# Side-chain swaps in a nanobody against a Fusarium 3'-5' exonuclease domain-containing protein

## The starting complex

The starting design was a 118-residue nanobody set against a Fusarium 3'-5' exonuclease domain-containing protein, of which the target sequence may be a single domain. All structures and binding changes came from a computational model, and none was measured.

Target: MISSLTVLKDFIDSIPADATLYLDLEGKSLGRNGTLTIVTILVHPIKVTRLIDVQTLGSAAFTTPGTNGKTIKAILEDPQISKCL

Starting nanobody: QVQLVESGGGLVQAGGSLRLSCAASGSISSIFIMGWYRQAPGKERELVAAIVISAGTAYYADSVKGRFTISRDNAKNTVYLQMNSLKPEDTAVYYCAALDETTGTLYWGQGTQVTVSS

Predicted starting complex, target first:
Amino acid sequence: MISSLTVLKDFIDSIPADATLYLDLEGKSLGRNGTLTIVTILVHPIKVTRLIDVQTLGSAAFTTPGTNGKTIKAILEDPQISKCL
Amino acid sequence: QVQLVESGGGLVQAGGSLRLSCAASGSISSIFIMGWYRQAPGKERELVAAIVISAGTAYYADSVKGRFTISRDNAKNTVYLQMNSLKPEDTAVYYCAALDETTGTLYWGQGTQVTVSS
Repeated sequence: MISSLTVLKDFIDSIPADATLYLDLEGKSLGRNGTLTIVTILVHPIKVTRLIDVQTLGSAAFTTPGTNGKTIKAILEDPQISKCL
Repeated sequence: QVQLVESGGGLVQAGGSLRLSCAASGSISSIFIMGWYRQAPGKERELVAAIVISAGTAYYADSVKGRFTISRDNAKNTVYLQMNSLKPEDTAVYYCAALDETTGTLYWGQGTQVTVSS
């Protein structure tokens, strides 16, 4: 579980350029009120799975850059990075 | 708060098509991702399609890739799921979901039933 920005940055830096990312969004549904989210990323082919604790990190989960300036938001926006659900 | 209203579900024969719609309203300026989950009886919900609202980039589960297409109309704050070549295993309640990047909140709609008969 990634609940700190230091660990998040290390994870972002660890993603290979040619990886396929398997994604899931999890929240505790309480009907229509919405819940805080865990973002699950499995990095293929190295088979590393990380759970990003958006409940703890808030918006910093998406906006914090790694060493090369990439953020989780930018990774999810980038069509050249292969993703699968 | 964000409200999501799904429509377009129904009964269809295998091989048929349906188009689902999800209209978003309320405090939607920081909605980053919208997508479709489905849940069949006795199964966990699975995320089958998602779209990044700002970029239009779309992602799919392998089970629906090539058959389902998610799209957006930002002027109407609506996403669509075009479901083609439907199979009985696609039978489920389909839920629209939206992720607010500022709060990390995942909002859900009430669901729409899709039933695919053989």

Residues are numbered sequentially along each chain, without an antibody numbering scheme. The nanobody's CDR1 residue Phe32 rested on the target helix bearing Lys73, Leu76 and Glu77. CDR2 gathered around target Glu77 and extended, through Tyr59, to target Lys83 and Leu85. In CDR3, Leu99 met target Phe62, and Glu101 formed a salt bridge with target Lys73. The framework also took part, with Tyr37 hydrogen-bonded to the backbone of target Leu25 and Leu47 lying against target Leu85.

Each mutant was built on, and compared with, the running best, initially this design.

## The face from target Phe62 to Leu85

Set against the starting design, A50R was predicted to bind far worse. The binder's Ala50, in CDR2, had only grazed target Leu85, and with arginine the model could not place the nanobody reliably. A long, charged side chain probably fitted poorly beside this nonpolar residue.

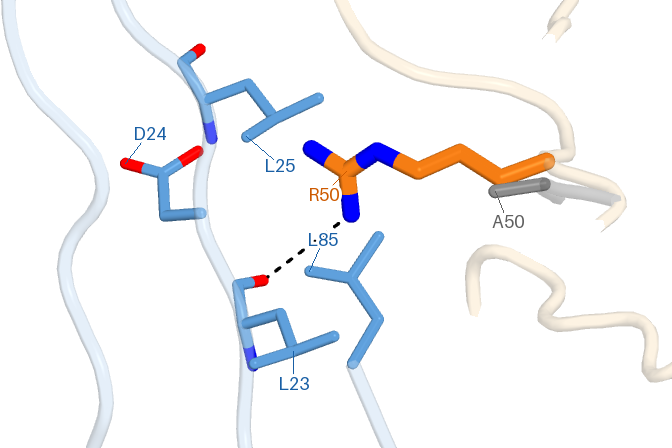
The A50R swap near target Leu25 and Leu85, with the old side chain in gray, the new one in orange and target residues in blue. In every panel, a dashed line is a polar contact in that particular model; the discussion ignores those that don't recur across predictions.

The predicted binding outlook for F32L+L99Q was positive, and this mutant became the running best. Leu32 kept target Lys73 and exchanged Leu76 and Glu77 for Phe62, while Gln99 moved from target Phe62 to Thr37. Elsewhere, the binder's Ile33 reached target Leu25 and its Tyr37 gained hydrogen bonds to target Asp24 and the Glu26 backbone, although its Tyr107 left target Asn33. A smaller hydrophobe and a more polar neighbor may have let the loops settle, but their contributions could not be separated.

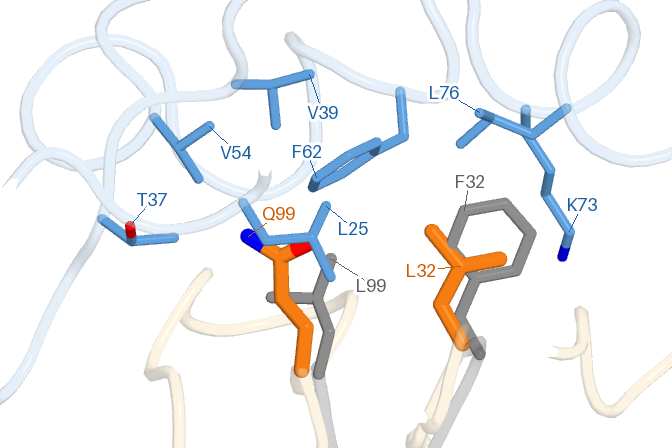
F32L+L99Q among target Thr37, Phe62, Lys73 and Leu76.

Per the model, V52I enhanced recognition of the target, and it was carried forward. Like valine, isoleucine at this CDR2 position lay against target Leu76 and Glu77, and a backbone hydrogen bond appeared between the binder's Thr102 and target Ser59. The extra carbon plausibly filled the space better while preserving valine's branching close to the backbone.

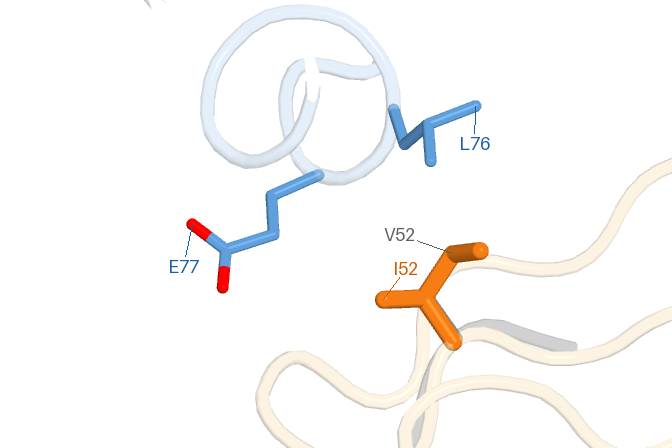
V52I beside target Leu76 and Glu77.

For L32Y+I52L, predicted affinity fell steeply from the running best. Leu32 had contacted target Phe62 and Lys73, and Ile52 target Leu76 and Glu77, but the mutant had no dependable binding orientation. The bulkier tyrosine or the altered branching at position 52 could have spoiled the fit.

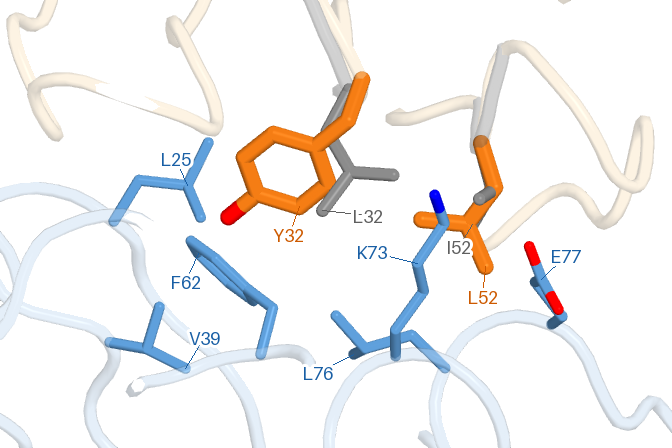
L32Y+I52L laid onto the earlier design's pose, near target Phe62, Lys73, Leu76 and Glu77.

With A55V+E101V+G104S, modelled binding deteriorated sharply. Val55 made weaker contact with target Glu77 than alanine had. Val101 stayed against target Phe62 and Lys73 but lost the salt bridge and a backbone hydrogen bond to target Ser59. Ser104 touched target Gly58, giving up glycine's backbone bond to target Thr37. The binder's Thr57 and Tyr59 also lost their bonds to the target backbone, and Thr57 left target Pro79. Polar pairing had thus thinned widely, and no single swap could be blamed.

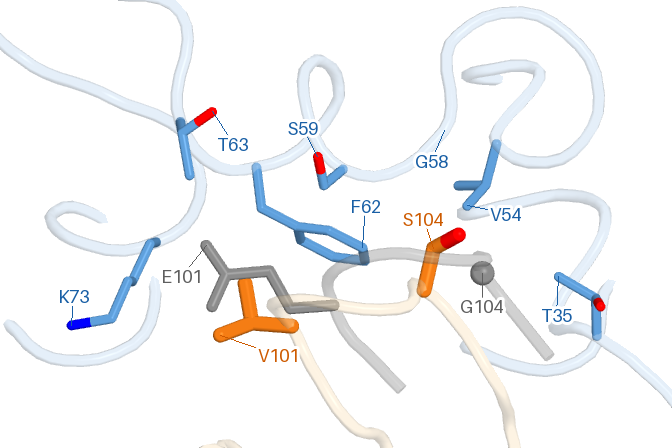
E101V+G104S near target Gly58, Ser59, Phe62 and Lys73.

Compared with the running best, S54Y was predicted to be far inferior. The binder's Ser54, in CDR2, had hydrogen-bonded to target Glu77, and the mutant could not be docked with confidence. Tyrosine also carries a hydroxyl, but its ring presumably held that group too far out and crowded the helix.

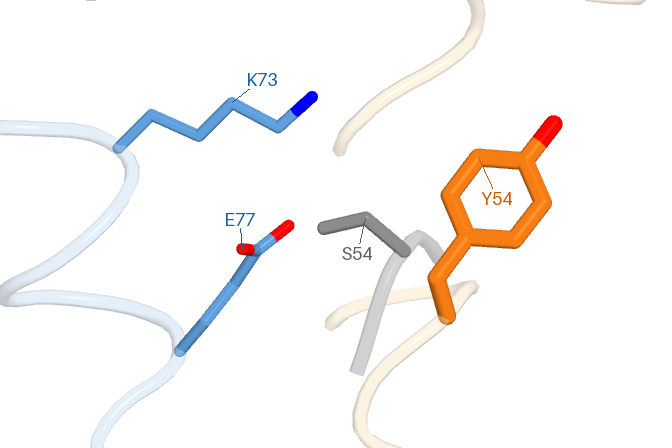
S54Y beside target Lys73 and Glu77.

## CDR1, CDR3 and the surface around target Leu25 and Thr37

The computed outlook for L32N+S54A+L106F was strongly negative, and no credible complex emerged. Asparagine put a polar group where leucine had met target Phe62, and alanine removed the hydroxyl that bonded to target Glu77. Phenylalanine enlarged a CDR3 residue that had nestled against target Leu25, Glu26 and Thr37. Any of these could have contributed.

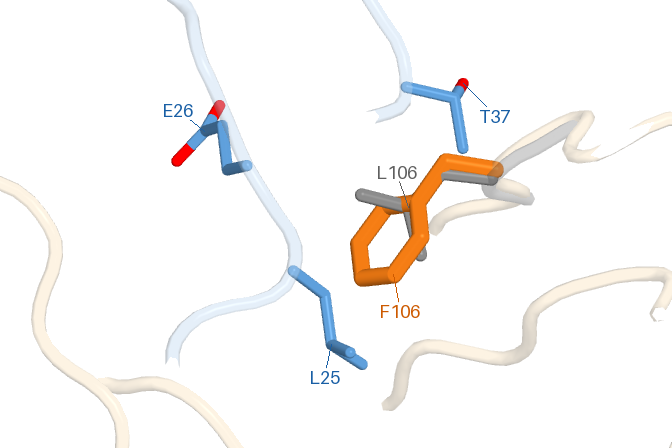
L106F laid onto the earlier design's pose, near target Leu25, Glu26 and Thr37.

According to the model, L32H+I33V+L106N severely impaired recognition, leaving the nanobody's position uncertain. The binder's Ile33 and Leu106 had both touched target Leu25; one was now shorter and the other polar. With histidine also replacing leucine beside target Phe62, a shared loss of nonpolar contact was a reasonable explanation.

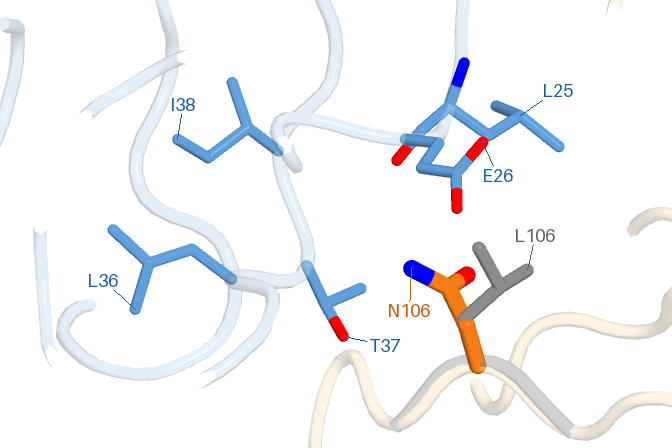
L106N laid onto the earlier design's pose, near target Leu25, Glu26 and Thr37.

S54T+Q99W+G104N brought a large decline in predicted affinity. Thr54 preserved the hydrogen bond to target Glu77. Gln99 had by now only brushed its surroundings, whereas tryptophan pressed against target Leu36 and Phe62, and Asn104 bonded to the backbone of target Leu36 in place of Thr37. The nanobody shifted, its Leu32 leaving target Phe62 and its Tyr37 losing the bonds to target Asp24 and Glu26. The larger CDR3 residues may have made their new contacts by displacing the rest.

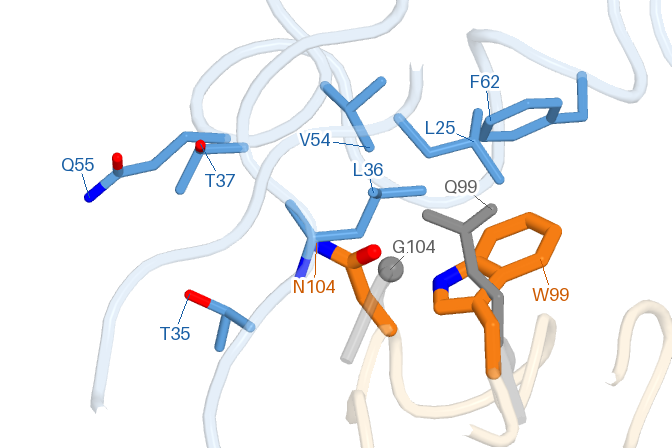
Q99W+G104N near target Leu36, Thr37 and Phe62.

Computed binding worsened greatly with S54D+G104L, for which no trustworthy arrangement was found. Asp54 would have faced target Glu77 with a like charge. Leu104 added bulk where glycine had brought the binder's backbone close enough to bond with target Thr37. Repulsion, crowding or both were plausible causes.

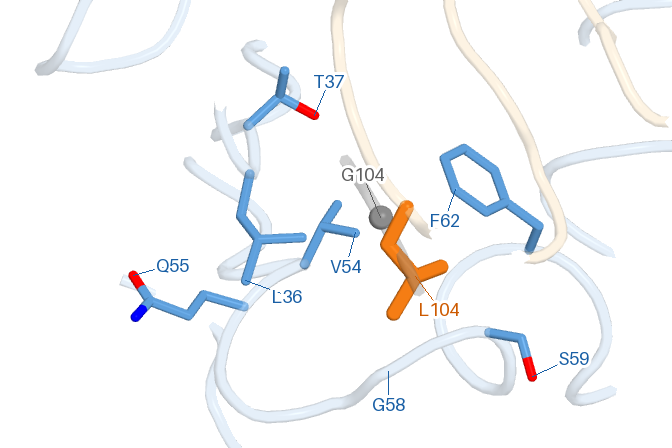
G104L near target Leu36, Thr37, Gly58 and Phe62.

Against the running best, I33Y+L106G was expected to bind much more weakly, and its placement was unresolved. Both swaps altered the binder's cover over target Leu25. Tyrosine introduced a large ring, while glycine removed the side chain that had also met target Glu26 and Thr37. This patch appeared to suit medium-sized aliphatic residues, though neither swap was tested alone.

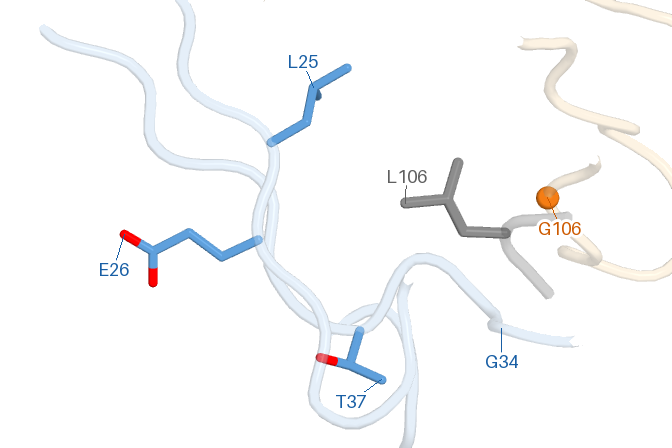
L106G near target Leu25, Glu26 and Thr37.

## Polar contacts along the target's Lys73–Glu77 helix

The binding forecast for T57I was strongly unfavorable. The binder's Thr57, in CDR2, had hydrogen-bonded to the backbone of target Glu77 and touched both Glu77 and Pro79. Isoleucine kept only Pro79, and the binder's Tyr60 lost its backbone bond to target Leu85. A larger group lacking a hydroxyl may have unseated this edge of the interface.

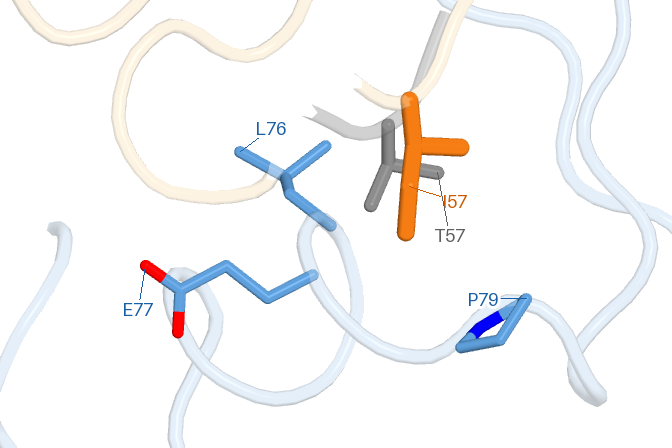
T57I beside target Leu76, Glu77 and Pro79.

In the model, A55R+Y59D+E101Y greatly weakened recognition and yielded no reliable complex. Arginine replaced a small residue lying against target Glu77. Aspartate was probably too short to replace the binder's Tyr59, which had bonded to target Lys83 and the Leu76 backbone while covering Leu85. Tyr101 removed the charge paired with target Lys73. Potential new charge pairs at positions 55 and 59 evidently did not compensate.

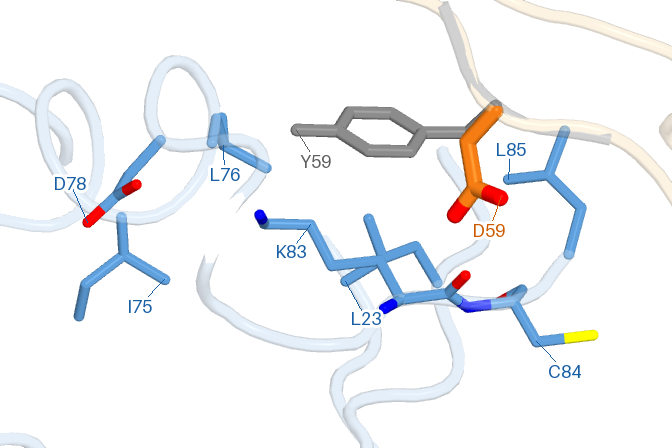
Y59D laid onto the earlier design's pose, near target Leu76, Lys83 and Leu85.

Predicted affinity for E101L dropped far below that of the running best. Leucine retained glutamate's contacts with target Phe62 and Lys73, along with the backbone bond to target Ser59. Only the salt bridge to target Lys73 disappeared, making this the clearest evidence that the charge at position 101 mattered.

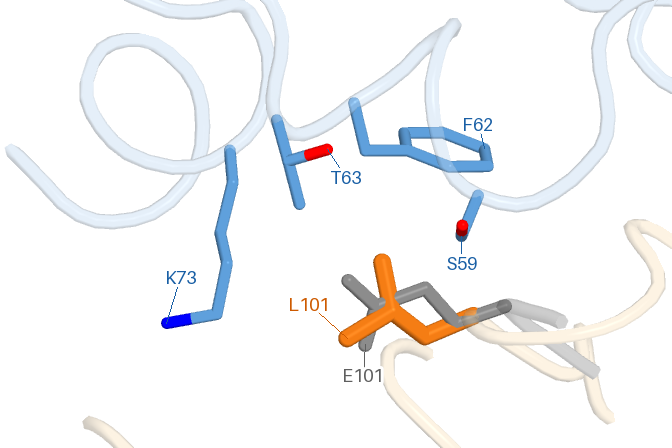
E101L beside target Ser59, Phe62 and Lys73.

With E101I+G104H, modelled binding again deteriorated heavily, and the nanobody found no convincing seat. Isoleucine could not form the salt bridge to target Lys73, and histidine put a ring where glycine had approached target Thr37. Given E101L, the lost charge might have sufficed, so the cost of histidine remained unknown.

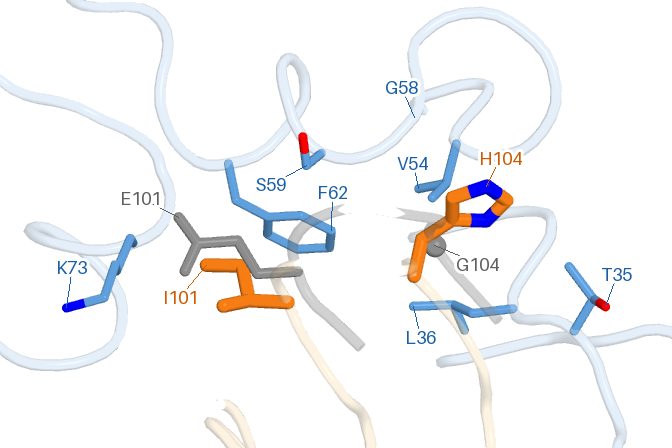
E101I+G104H near target Leu36, Ser59, Phe62 and Lys73.

## The flanks at target Glu26 and Leu85

T102S+T105S+L106Q was judged by the model to bind far less well than the running best. Ser102 lost threonine's backbone bond to target Ser59, and Ser105, previously without a steady partner, merely skimmed target Gly34. Gln106 traded leucine's contacts with target Leu25, Glu26 and Thr37 for hydrogen bonds to the backbone of target Gly27, Gly34 and Thr35. Meanwhile, the binder's Tyr37 parted from target Asp24 and Glu26. The new bonds apparently did not repay the contacts surrendered.

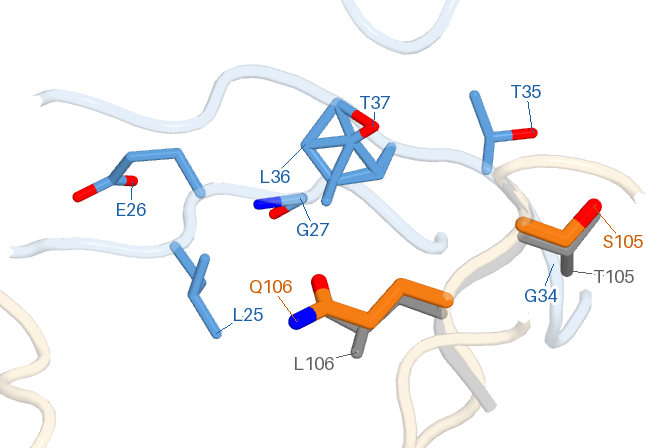
T105S+L106Q near target Leu25, Glu26, Gly27, Gly34 and Thr35.

The predicted outlook for Y59V+E101V was negative. Val59 lay against target Lys83, Cys84 and Leu85 without tyrosine's hydrogen bonds, and Val101 lacked the salt bridge to target Lys73. The binder's Arg45 also lost a salt bridge to target Glu26. Its Leu32, Tyr37 and Gln99 gained contacts with target Glu77, Leu25 and Phe62, respectively, but the contacts did not clearly explain why this decline was milder than that of E101L.

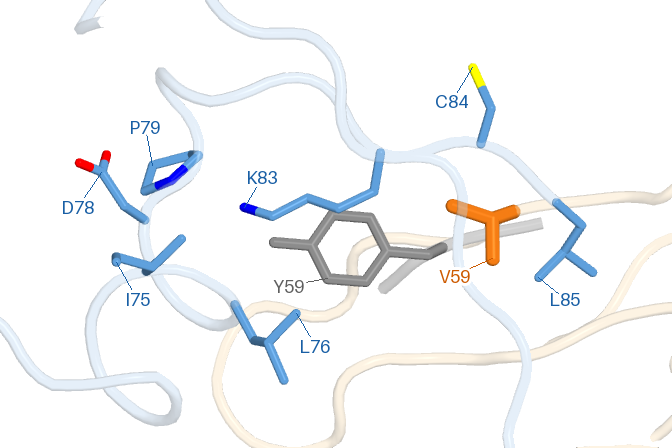
Y59V near target Leu76, Lys83, Cys84 and Leu85.

Per the model, M34A+A50V+A55V improved recognition, and it became the running best. Position 34, in CDR1, had no steady target contact before or after. Val50 rested on target Leu85, which alanine had hardly reached, and Val55 remained against target Glu77. The binder's Leu32 gained target Leu76, and its Gln99 gained target Phe62. As in the earlier mutant containing A55V, the binder's Thr57 and Tyr59 lost their bonds to the target backbone and Thr57 left target Pro79, so these contacts were not indispensable. Fuller nonpolar contact may have outweighed them, although no swap could be credited individually.

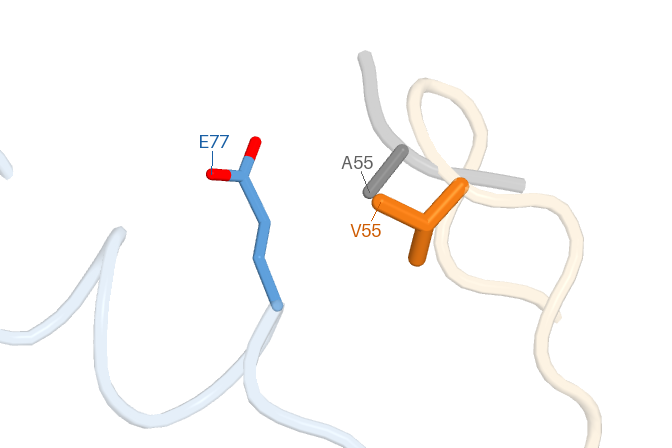
A55V beside target Glu77.

## The final complex and the target's preferences

The best design overall carried F32L+M34A+A50V+V52I+A55V+L99Q. It had a confidently modelled interface and was predicted to bind far better than the start.

Final nanobody: QVQLVESGGGLVQAGGSLRLSCAASGSISSILIAGWYRQAPGKERELVAVIIISVGTAYYADSVKGRFTISRDNAKNTVYLQMNSLKPEDTAVYYCAAQDETTGTLYWGQGTQVTVSS

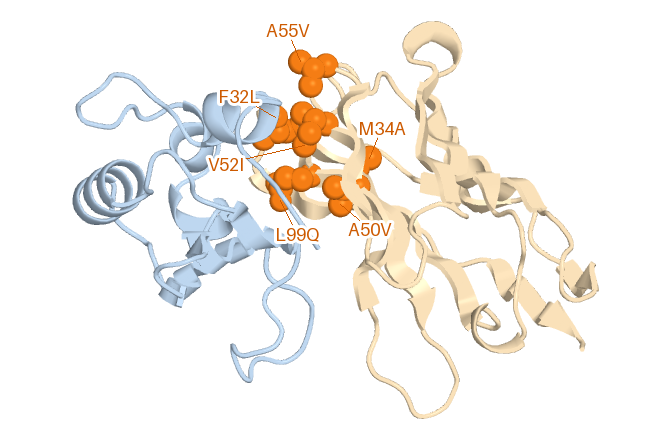
The whole final complex, with the target in pale blue, the binder in pale orange and side chains differing from the start as orange spheres.

The predictions favored compact aliphatic side chains on the target's nonpolar patches: Leu32 against target Phe62 and Leu76, Ile52 against target Leu76 and Glu77, Val50 against target Leu85, and Ile33 and Leu106 over target Leu25. Of these, only Ile52 was supported by a single swap. Val55 and Gln99 were compatible with the best predicted binding but arrived in combinations.

Among the binder's polar residues, the predictions favored an acidic Glu101 opposite target Lys73 and a small hydroxyl-bearing Ser54 at target Glu77. The best design also kept Tyr59 at target Lys83 and Leu85, Gly104 close to target Thr37, and framework Tyr37 and Arg45 at the target's Asp24–Lys28 stretch.

They disfavored arginine at binder position 50, tyrosine at 54, isoleucine at 57 and loss of the charge at 101. Every mutant that enlarged Gly104 or replaced Leu106 also fared poorly, though always alongside other swaps. Overall, the model preferred modest adjustments of nonpolar shape that left the Lys73 salt bridge and the Glu77 side-chain hydrogen bond in place.